# Reading a minibinder's interface with a dTTP/UTP pyrophosphatase

The starting design is a 66-residue minibinder that lies against a bacterial dTTP/UTP pyrophosphatase with two helices and the loop between them. Every structure and outcome here comes from computation, not from measured binding.

Target: MRCLLVSTSPRRKELFRYICDEFDVVSPHYEEEPYNGGDINEFVLRQAKGKLDSVTWENYDVVVASDTVVYIPSSDMLLGKPKDEKDAVFMLKMLMGRTHSVITGVAIKVDGKLHLIHETTQVKFRIVPDKFIEEYVSTGLPLDKAGAYGIQDSYGAILVESIIGDYYNVVGFPVGRVWEILSPYIAS

Starting design: QDVLDLYSEEDLRLMLRLYAKKNGIYLSKKPTEELLEFAKLLVKQLEKNGEDLDKYLKKAREFAKQ

Backbone model:
């Protein structure tokens, strides 16, 4: 089985290895669309499919692309990657002491079939001092992550009070859900 | 004392809308209490960052007229 992961995320590369021992990685050639309201699950699936379709994959048996967003349902607000450090500080302050959703859309092409799945995890932040937020942002770690945090960071591990749902989805890839689709083809 | 006392709730909400536009963030048009809380957080952060809030509000009002 020749597997292709369409992603620029080191975290997704690490997690996909739990499913496929060997695979190629390619960057998507996909222009991100703004979220303009509507069903957030349909939005993330469209983004994931757009990434999958942006690359040449006819030489592969399995192709996987995904898109992960941080979403505040009550405000219908999507938080992407922060534009700069000031934006990262503001994003973290908006999430403070609140529950938000981490939503991943995954597009999987296998056996000539397209599978579109989405996974949602609820994440609650504790309240931390401004100094903590400023120190975290100064590390640069928040800048490549939706919502300006990573649960797997030392700072993120402190920020996150609790989750309901898939931990790996919050890291950036719903490993178990993807395995359910792929296991009939890989395990056999 | 508190910078938030200098501005009406409507003004705070307008400043959040300008910020959202500049950063490509979609905001619901419903004036919810949560969005007001975010607007308050924004204005405090802008003040901390050294922004001229009266100038920012002027731009926000101009944006709202479009």
């Amino acid at each position: 089985m020749r597997c292709l992961l369409v992603s620029t995320s080191p975290r997704r590369k690490e997690l996909f290895r739990y499913i496929c021992d060997e695979f190629d990685v390619v960057s998507p050639h996909y222009e991100e669309e703004p979220y303009n309201g509507g069903d957030i699950n349909e939005f993330v699936l469209r983004q994931a499919k757009g990434k999958l379709d942006s690359v040449t994959w006819e030489n592969y048996d399995v192709v996987v692309a995904s898109d992960t967003v941080v979403y505040i349902p009550s405000s219908d607000m999507l938080l992407g990657k922060p534009k700069d450090e000031k934006d990262a500080v503001f994003m973290l302050k908006m999430l403070m002491g609140r529950t938000h959703s981490v939503i991943t859309g995954v597009a999987i092409k296998v056996d000539g079939k397209l599978h579109l799945i989405h996974e949602t995890t609820q994440v609650k932040f504790r309240i931390v001092p401004d100094k903590f937020i400023e120190e975290y942002v100064s590390t640069g770690l928040p800048l490549d992550k939706a919502g300006a945090y990573g649960i797997q960071d030392s700072y993120g591990a402190i920020l996150v009070e609790s989750i309901i749902g898939d931990y790996y989805n919050v890291v950036g890839f719903p490993v178990g859900r993807v395995w359910e689709i792929l296991s009939p083809y890989i395990a056999s | 004392q508190d910078v938030l006392d200098l501005y009406s709730e409507e003004d705070l909400r307008l400043m959040l809308r300008l910020y959202a536009k500049k950063n490509g963030i979609y905001l619901s048009k419903k004036p919810t209490e949560e969005l007001l809380e975010f607007a308050k957080l924004l204005v405090k952060q802008l003040e901390k960052n050294g922004e001229d809030l009266d100038k920012y509000l002027k731009k926000a009002r101009e944006f709202a007229k479009q």

The binder's first helix puts Y19 against the target's D87 and F90. Its loop rests on target M77 and reaches toward target Y35. Its second helix runs from the target's S74, S75 and R98, past M94 and F90, to K86.

Each variant is compared with the parent sequence, the best design up to that point. Edited residues always belong to the binder.

## The second helix and its neighbors

Q: E37 forms a salt bridge with target R98, and F38 lies against target I72, M77, M94 and R98. What does E37→W + F38→Q do?

A: Predicted affinity is about unchanged, so the parent sequence stays. W37 covers target M94 and R98, while Q38 hydrogen-bonds to target S75 and still meets both methionines. These gains may offset the lost salt bridge and phenyl ring.

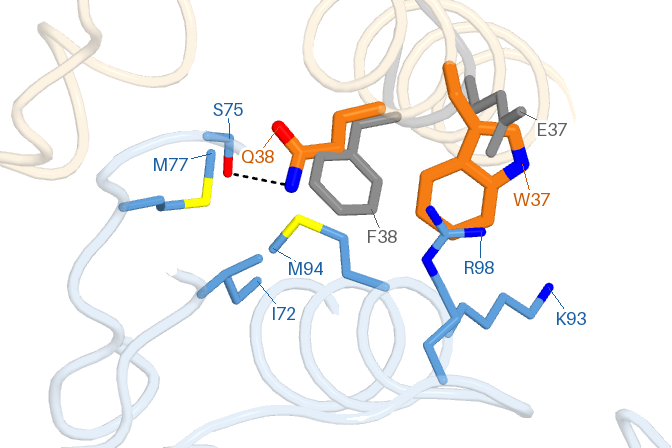
E37→W + F38→Q near target S75, M77, M94 and R98, with old side chains gray, new ones orange and target residues blue. Throughout, dashed lines are the polar contacts of just the one model drawn; the description keeps to bonds found in a majority of the models.

Q: Y26 spreads over target Y35, N36, G37 and D76, and N49 touches target K86. How does Y26→I + N49→Q fare?

A: It is predicted to weaken binding greatly. Q49 keeps its contact, but I26 retains only target Y35. The shorter, branched side chain probably cannot span the same surface.

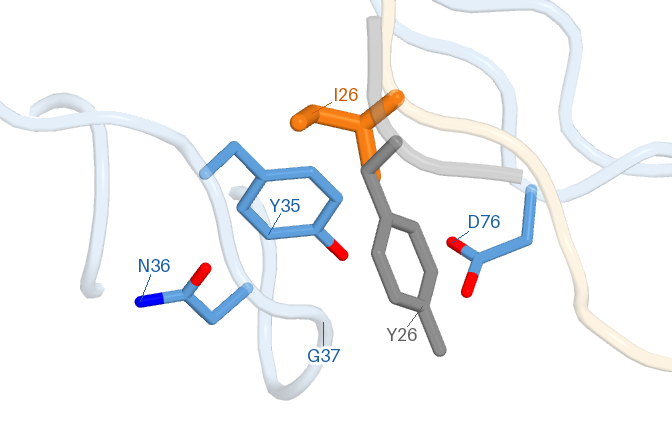
Y26→I beside target Y35, N36, G37 and D76.

Q: L16 grazes target F90, and L42 sits against it. What follows from L16→M + L42→M?

A: Predicted affinity falls. Both methionines reach target F90, but the binder's loop loses contacts with target D76 and M77. The more flexible side chains may seat the binder less well.

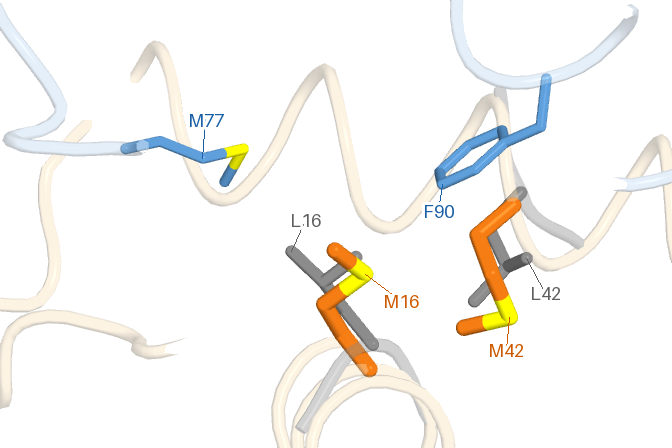
L16→M + L42→M with target M77 and F90.

Q: What if that first edit, beside target F90, accompanies a smaller residue in F38's hydrophobic patch, as L16→M + F38→V?

A: The predicted effect is neutral. M16 meets target F90, and V38 keeps target M77 and M94 while losing I72 and R98. Since M16 is tolerated here, suspicion for the previous loss shifts toward M42.

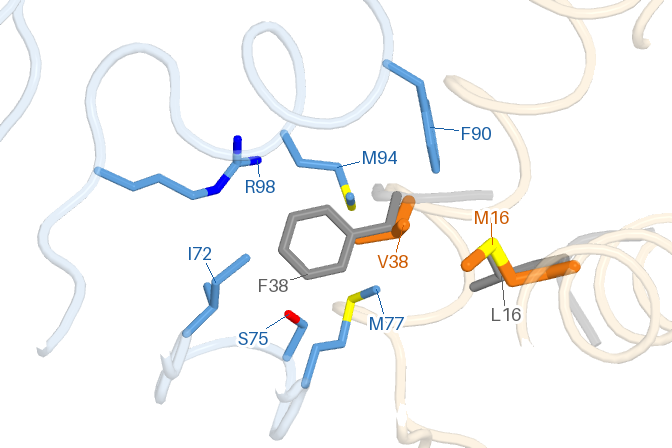
L16→M + F38→V among target I72, M77, F90, M94 and R98.

Q: L35 leans on target S75, and L42 on target F90. What about L35→F + L42→S?

A: The variant is strongly disfavored by the calculation, which finds no reliable bound arrangement. Crowding at 35 or lost hydrophobic bulk at 42 could be responsible, but there are no contacts to check.

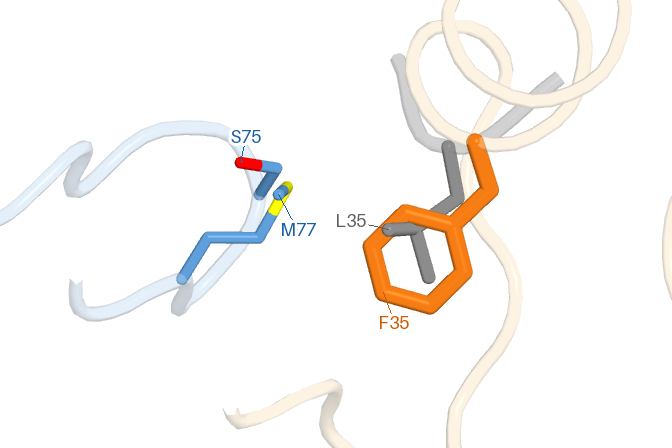
L35→F near target S75 and M77.

Q: L41 lightly brushes target F90, K93 and M94. With L35 again changed next to target S75, what does L35→M + L41→G bring?

A: Predicted affinity falls steeply. M35 still touches target S75, while G41 only skims F90. Glycine removes a side chain and tends to destabilize helices, which may matter more than the few contacts lost.

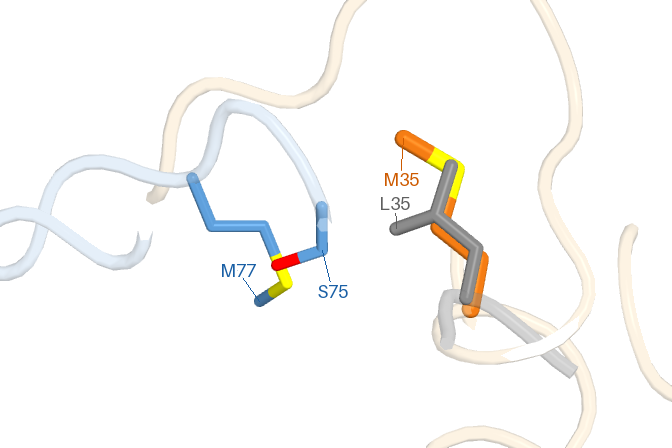
L35→M near target S75 and M77.

Q: N23 sits at the edge of target K83 and D87, and L42 contacts target F90. How does N23→Q + L42→E turn out?

A: It is predicted to diminish binding sharply, although Q23 reaches both neighbors and E42 stays on target F90. A carboxylate pressed against a nonpolar ring is the likelier problem, since it must give up water.

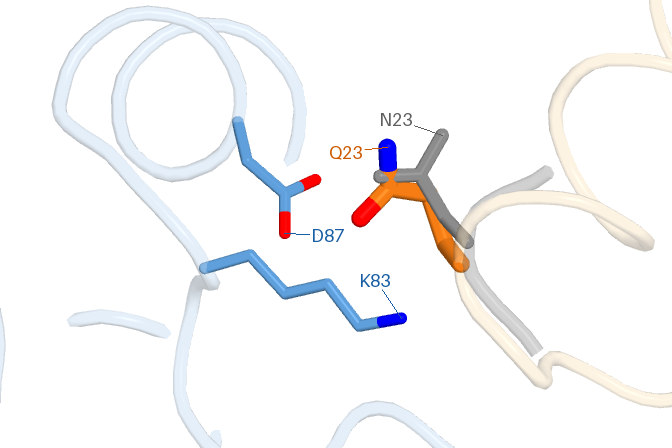
N23→Q with target K83 and D87.

## The loop and the surface around it

Q: L27 rests on target M77, and L35 on target S75. What happens with L27→A + L35→N?

A: The pair is predicted to strengthen binding and enters the parent sequence. A27 still touches target M77, and N35 only grazes S75. The binder's I25 moves from target M77 to L79 and M91, and N23 settles on target D87. Less bulk may let the loop sit closer, though neither edit is tested alone. In this model, the loop's backbone also hydrogen-bonds to that of target D76 and L78, much as β-strands pair.

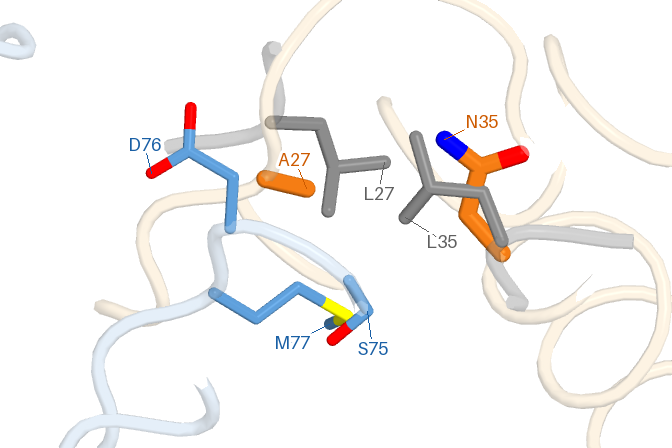
L27→A + L35→N along target S75, D76 and M77.

Q: Y26 now touches target L78 as well as Y35, N36, G37 and D76. Q45 lies on target F90 and hydrogen-bonds to the backbone of target K86. What does Y26→Q + Q45→I do?

A: Predicted affinity holds about level, and neither edit is kept. Q26 contacts target P34, Y35 and L78 and hydrogen-bonds to Y35's backbone, while I45 stays on target F90. The new bond may partly replace the ring, or one edit may mask the other.

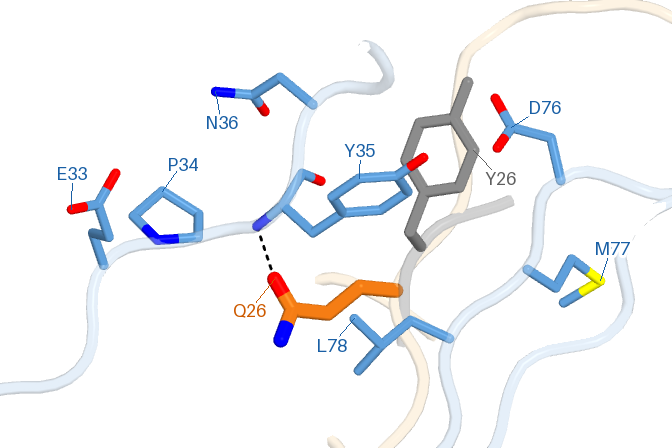
Y26→Q among target P34, Y35, N36, D76 and L78.

Q: With Y26 on that same loop surface and L42 on target F90, how does Y26→L + L42→M compare?

A: The predicted effect is strongly negative. M42 remains on target F90, but L26 keeps only target Y35 and L78, and the binder's S28 loses its backbone bond to target D76. The loop pairing seems to loosen, although M42 is also suspect.

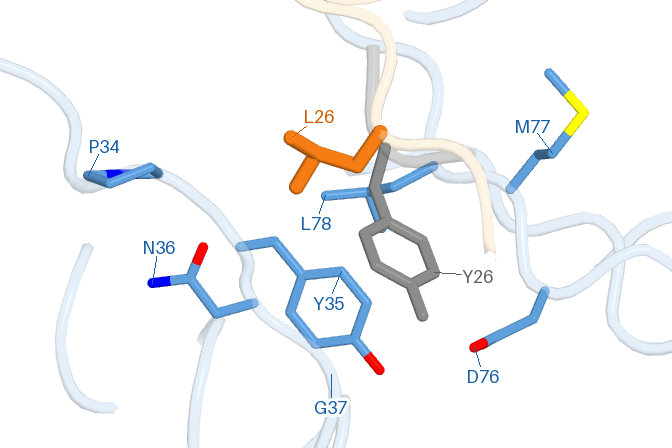
Y26→L near target Y35, N36, G37, D76 and L78.

Q: L41 now lies against target F90, K93 and M94, and Y26 against the target's Y35 loop. What comes of Y26→R + L41→F?

A: It is predicted to weaken binding severely. R26 gains a salt bridge to target E32 and a hydrogen bond to E33's backbone, but S28 leaves target D76, and F41 touches only target K93. An added charge pair apparently cannot repay the lost packing.

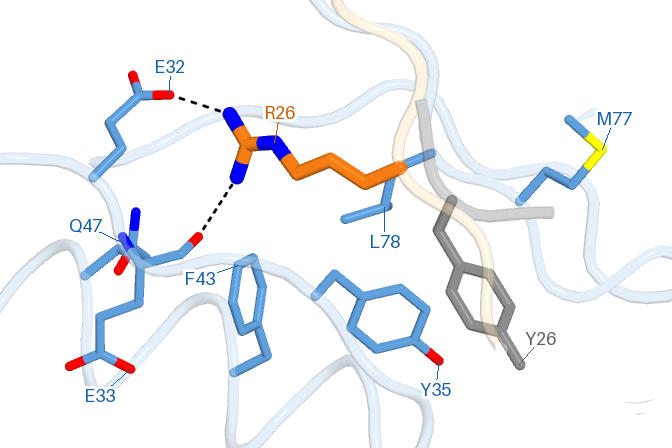
Y26→R with target E32, E33, Y35 and L78.

## The patch by target M94 and the loop

Q: F38 is surrounded by target I72, S75, M77, M94 and R98, while Y26 covers the Y35 loop. What about Y26→I + F38→W?

A: The calculation heavily disfavors it and cannot place the binder with confidence. Tryptophan may be too large, but I26 has already accompanied a large loss, so the cause stays open.

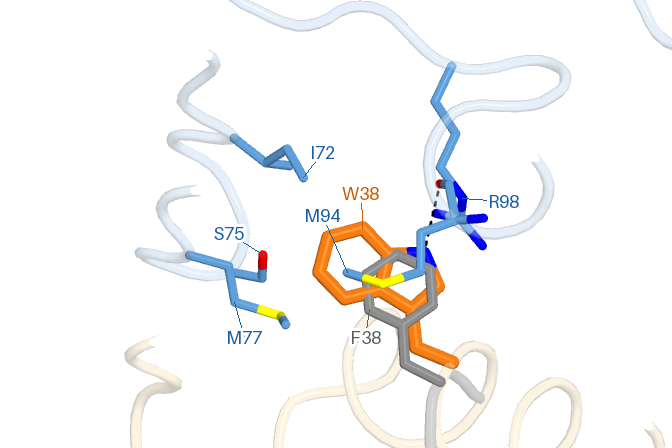
F38→W among target I72, S75, M77, M94 and R98.

Q: K48 forms a salt bridge with target E134, and F38 occupies the patch just described. How does F38→H + K48→H do?

A: Predicted affinity falls. H38 keeps all of phenylalanine's neighbors and adds hydrogen bonds, but the binder's E34 loses its links to target S74 and R98. H48 makes no lasting contact. The polar ring may compete with E34 for R98.

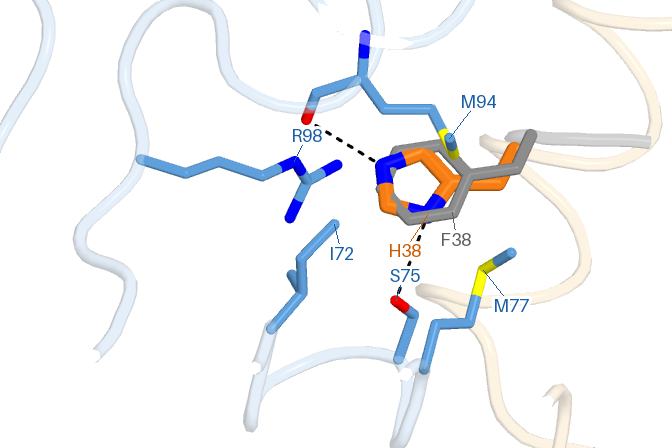
F38→H among target I72, S75, M77, M94 and R98.

Q: E37 and F38 both meet target R98. What is the effect of E37→W + F38→L?

A: It is predicted to diminish binding greatly. W37 touches target R98 without a salt bridge, L38 loses target I72 and R98, and E34's bond to target S74 disappears. Weakening several neighboring contacts at once may be the cost. Similar edits were tolerated in the starting design, however, and the contacts do not fully explain the difference.

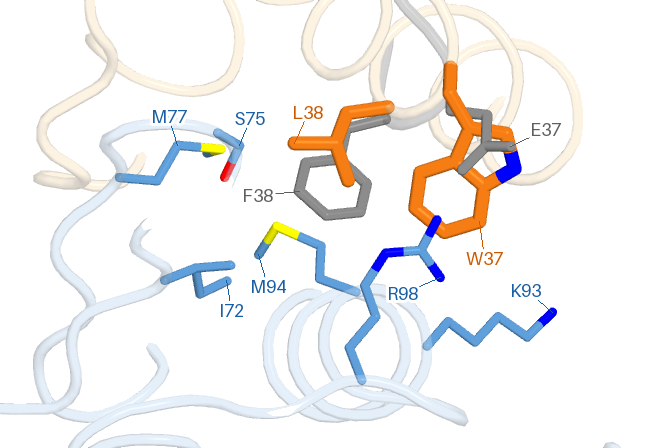
E37→W + F38→L near target I72, S75, M77, M94 and R98.

Q: L16 now rests on target F90, and Y26 lies between target Y35 and L78. What does L16→R + Y26→I give?

A: The predicted effect is strongly negative, and no dependable complex emerges. A charge beside the phenyl ring could hurt, but I26 again prevents a clear assignment.

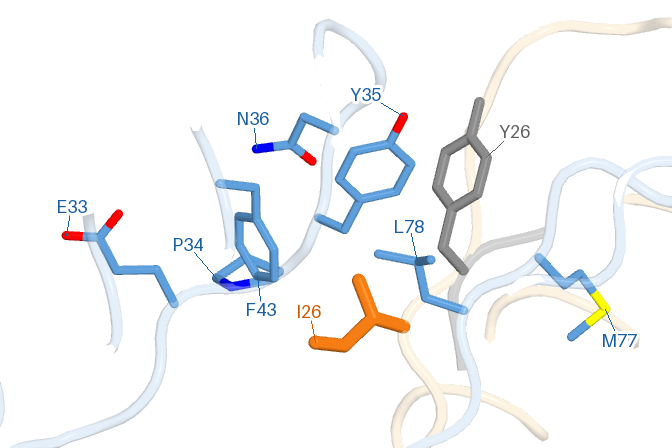
Y26→I near target P34, Y35, N36 and L78.

## Along the target's F90 helix and beyond

Q: L4 has no persistent target contact, while Q45 touches target F90 and K86's backbone. How does L4→A + Q45→I fare?

A: It is predicted to boost binding, and both edits join the parent sequence. A4 remains away from the target, whereas I45 lies across target V89 and F90. N35 also gains a hydrogen bond to target S75's backbone. A nonpolar side chain on this nonpolar surface is the likely benefit, though A4 could act indirectly. If so, I45 may have hidden a cost of Q26 earlier.

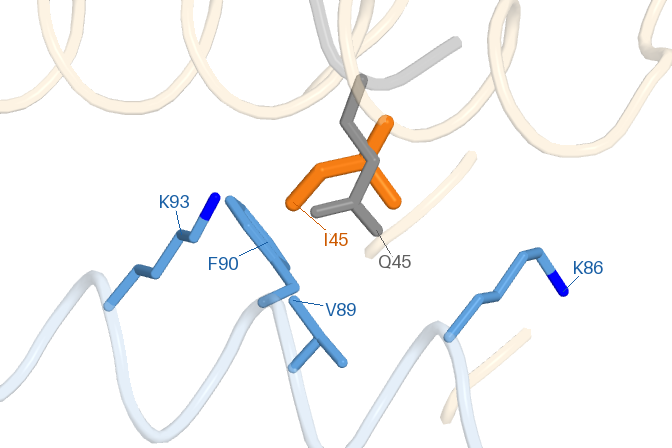
Q45→I with target K86, V89, F90 and K93.

Q: K22 just reaches target K83, and K48 pairs with target E134. What follows from K22→M + K48→L?

A: Predicted affinity scarcely moves, and the parent sequence stands. Neither new residue holds a target contact, which suggests that the peripheral salt bridge contributes little.

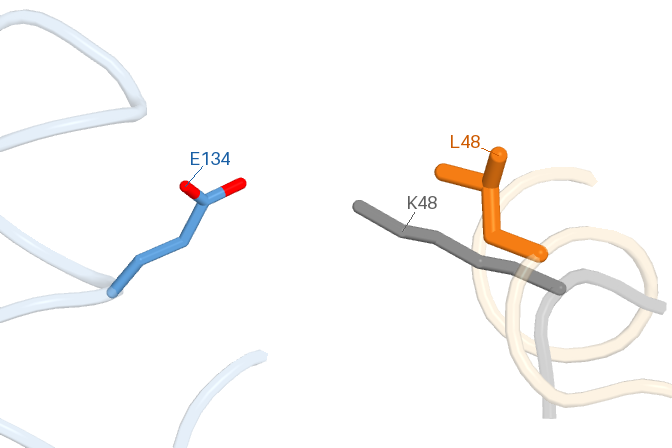
K48→L near target E134.

Q: With L16 on target F90 and K48 still paired with target E134, what does L16→Y + K48→L do?

A: Predicted affinity drops sharply. Y16 touches target M77 and F90, and L48 again has no stable partner. Because L48 was just tolerated, tyrosine is the probable cause, perhaps through crowding despite its extra contact.

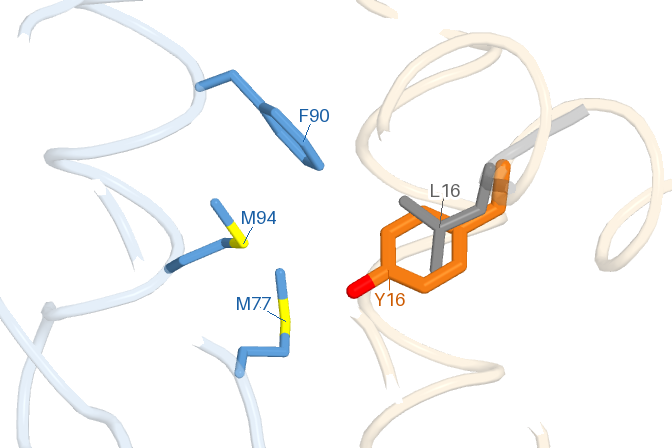
L16→Y with target M77, F90 and M94.

## What this target wants

The best design carries L4→A + L27→A + L35→N + Q45→I. It is predicted to bind more strongly than the start, with a confidently modelled interface.

Final design: QDVADLYSEEDLRLMLRLYAKKNGIYASKKPTEENLEFAKLLVKILEKNGEDLDKYLKKAREFAKQ

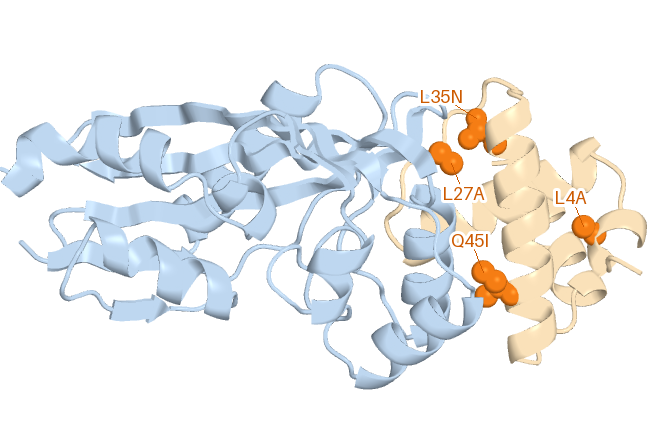
The final complex, with the target pale blue, the binder pale orange and side chains that differ from the start as orange spheres.

The predictions favor a ring of moderately sized nonpolar side chains around target F90, with leucine at binder positions 16, 41 and 42 and isoleucine at 45. Binder Y19 joins them and hydrogen-bonds to target D87.

In the loop, they favor tyrosine at 26 against target Y35, backbone pairing with target D76 and L78, and the small A27 together with the polar N35. Glutamine is the only replacement at 26 that breaks even, and only alongside I45.

F38 suits the patch by target M77 and M94, with the acidic E34 and E37 facing target R98. Smaller residues at 38 pass in the starting design, but no replacement there does after the loop shifts. The binder's K22 and K48 appear dispensable.

The calculations argue against aliphatic residues or arginine at 26, tyrosine or arginine at 16, glycine or phenylalanine at 41, bulky residues at 35, and methionine, serine or glutamate at 42. Because the edits come in pairs, these preferences are inferences, firmest where the same position gives the same result with different partners.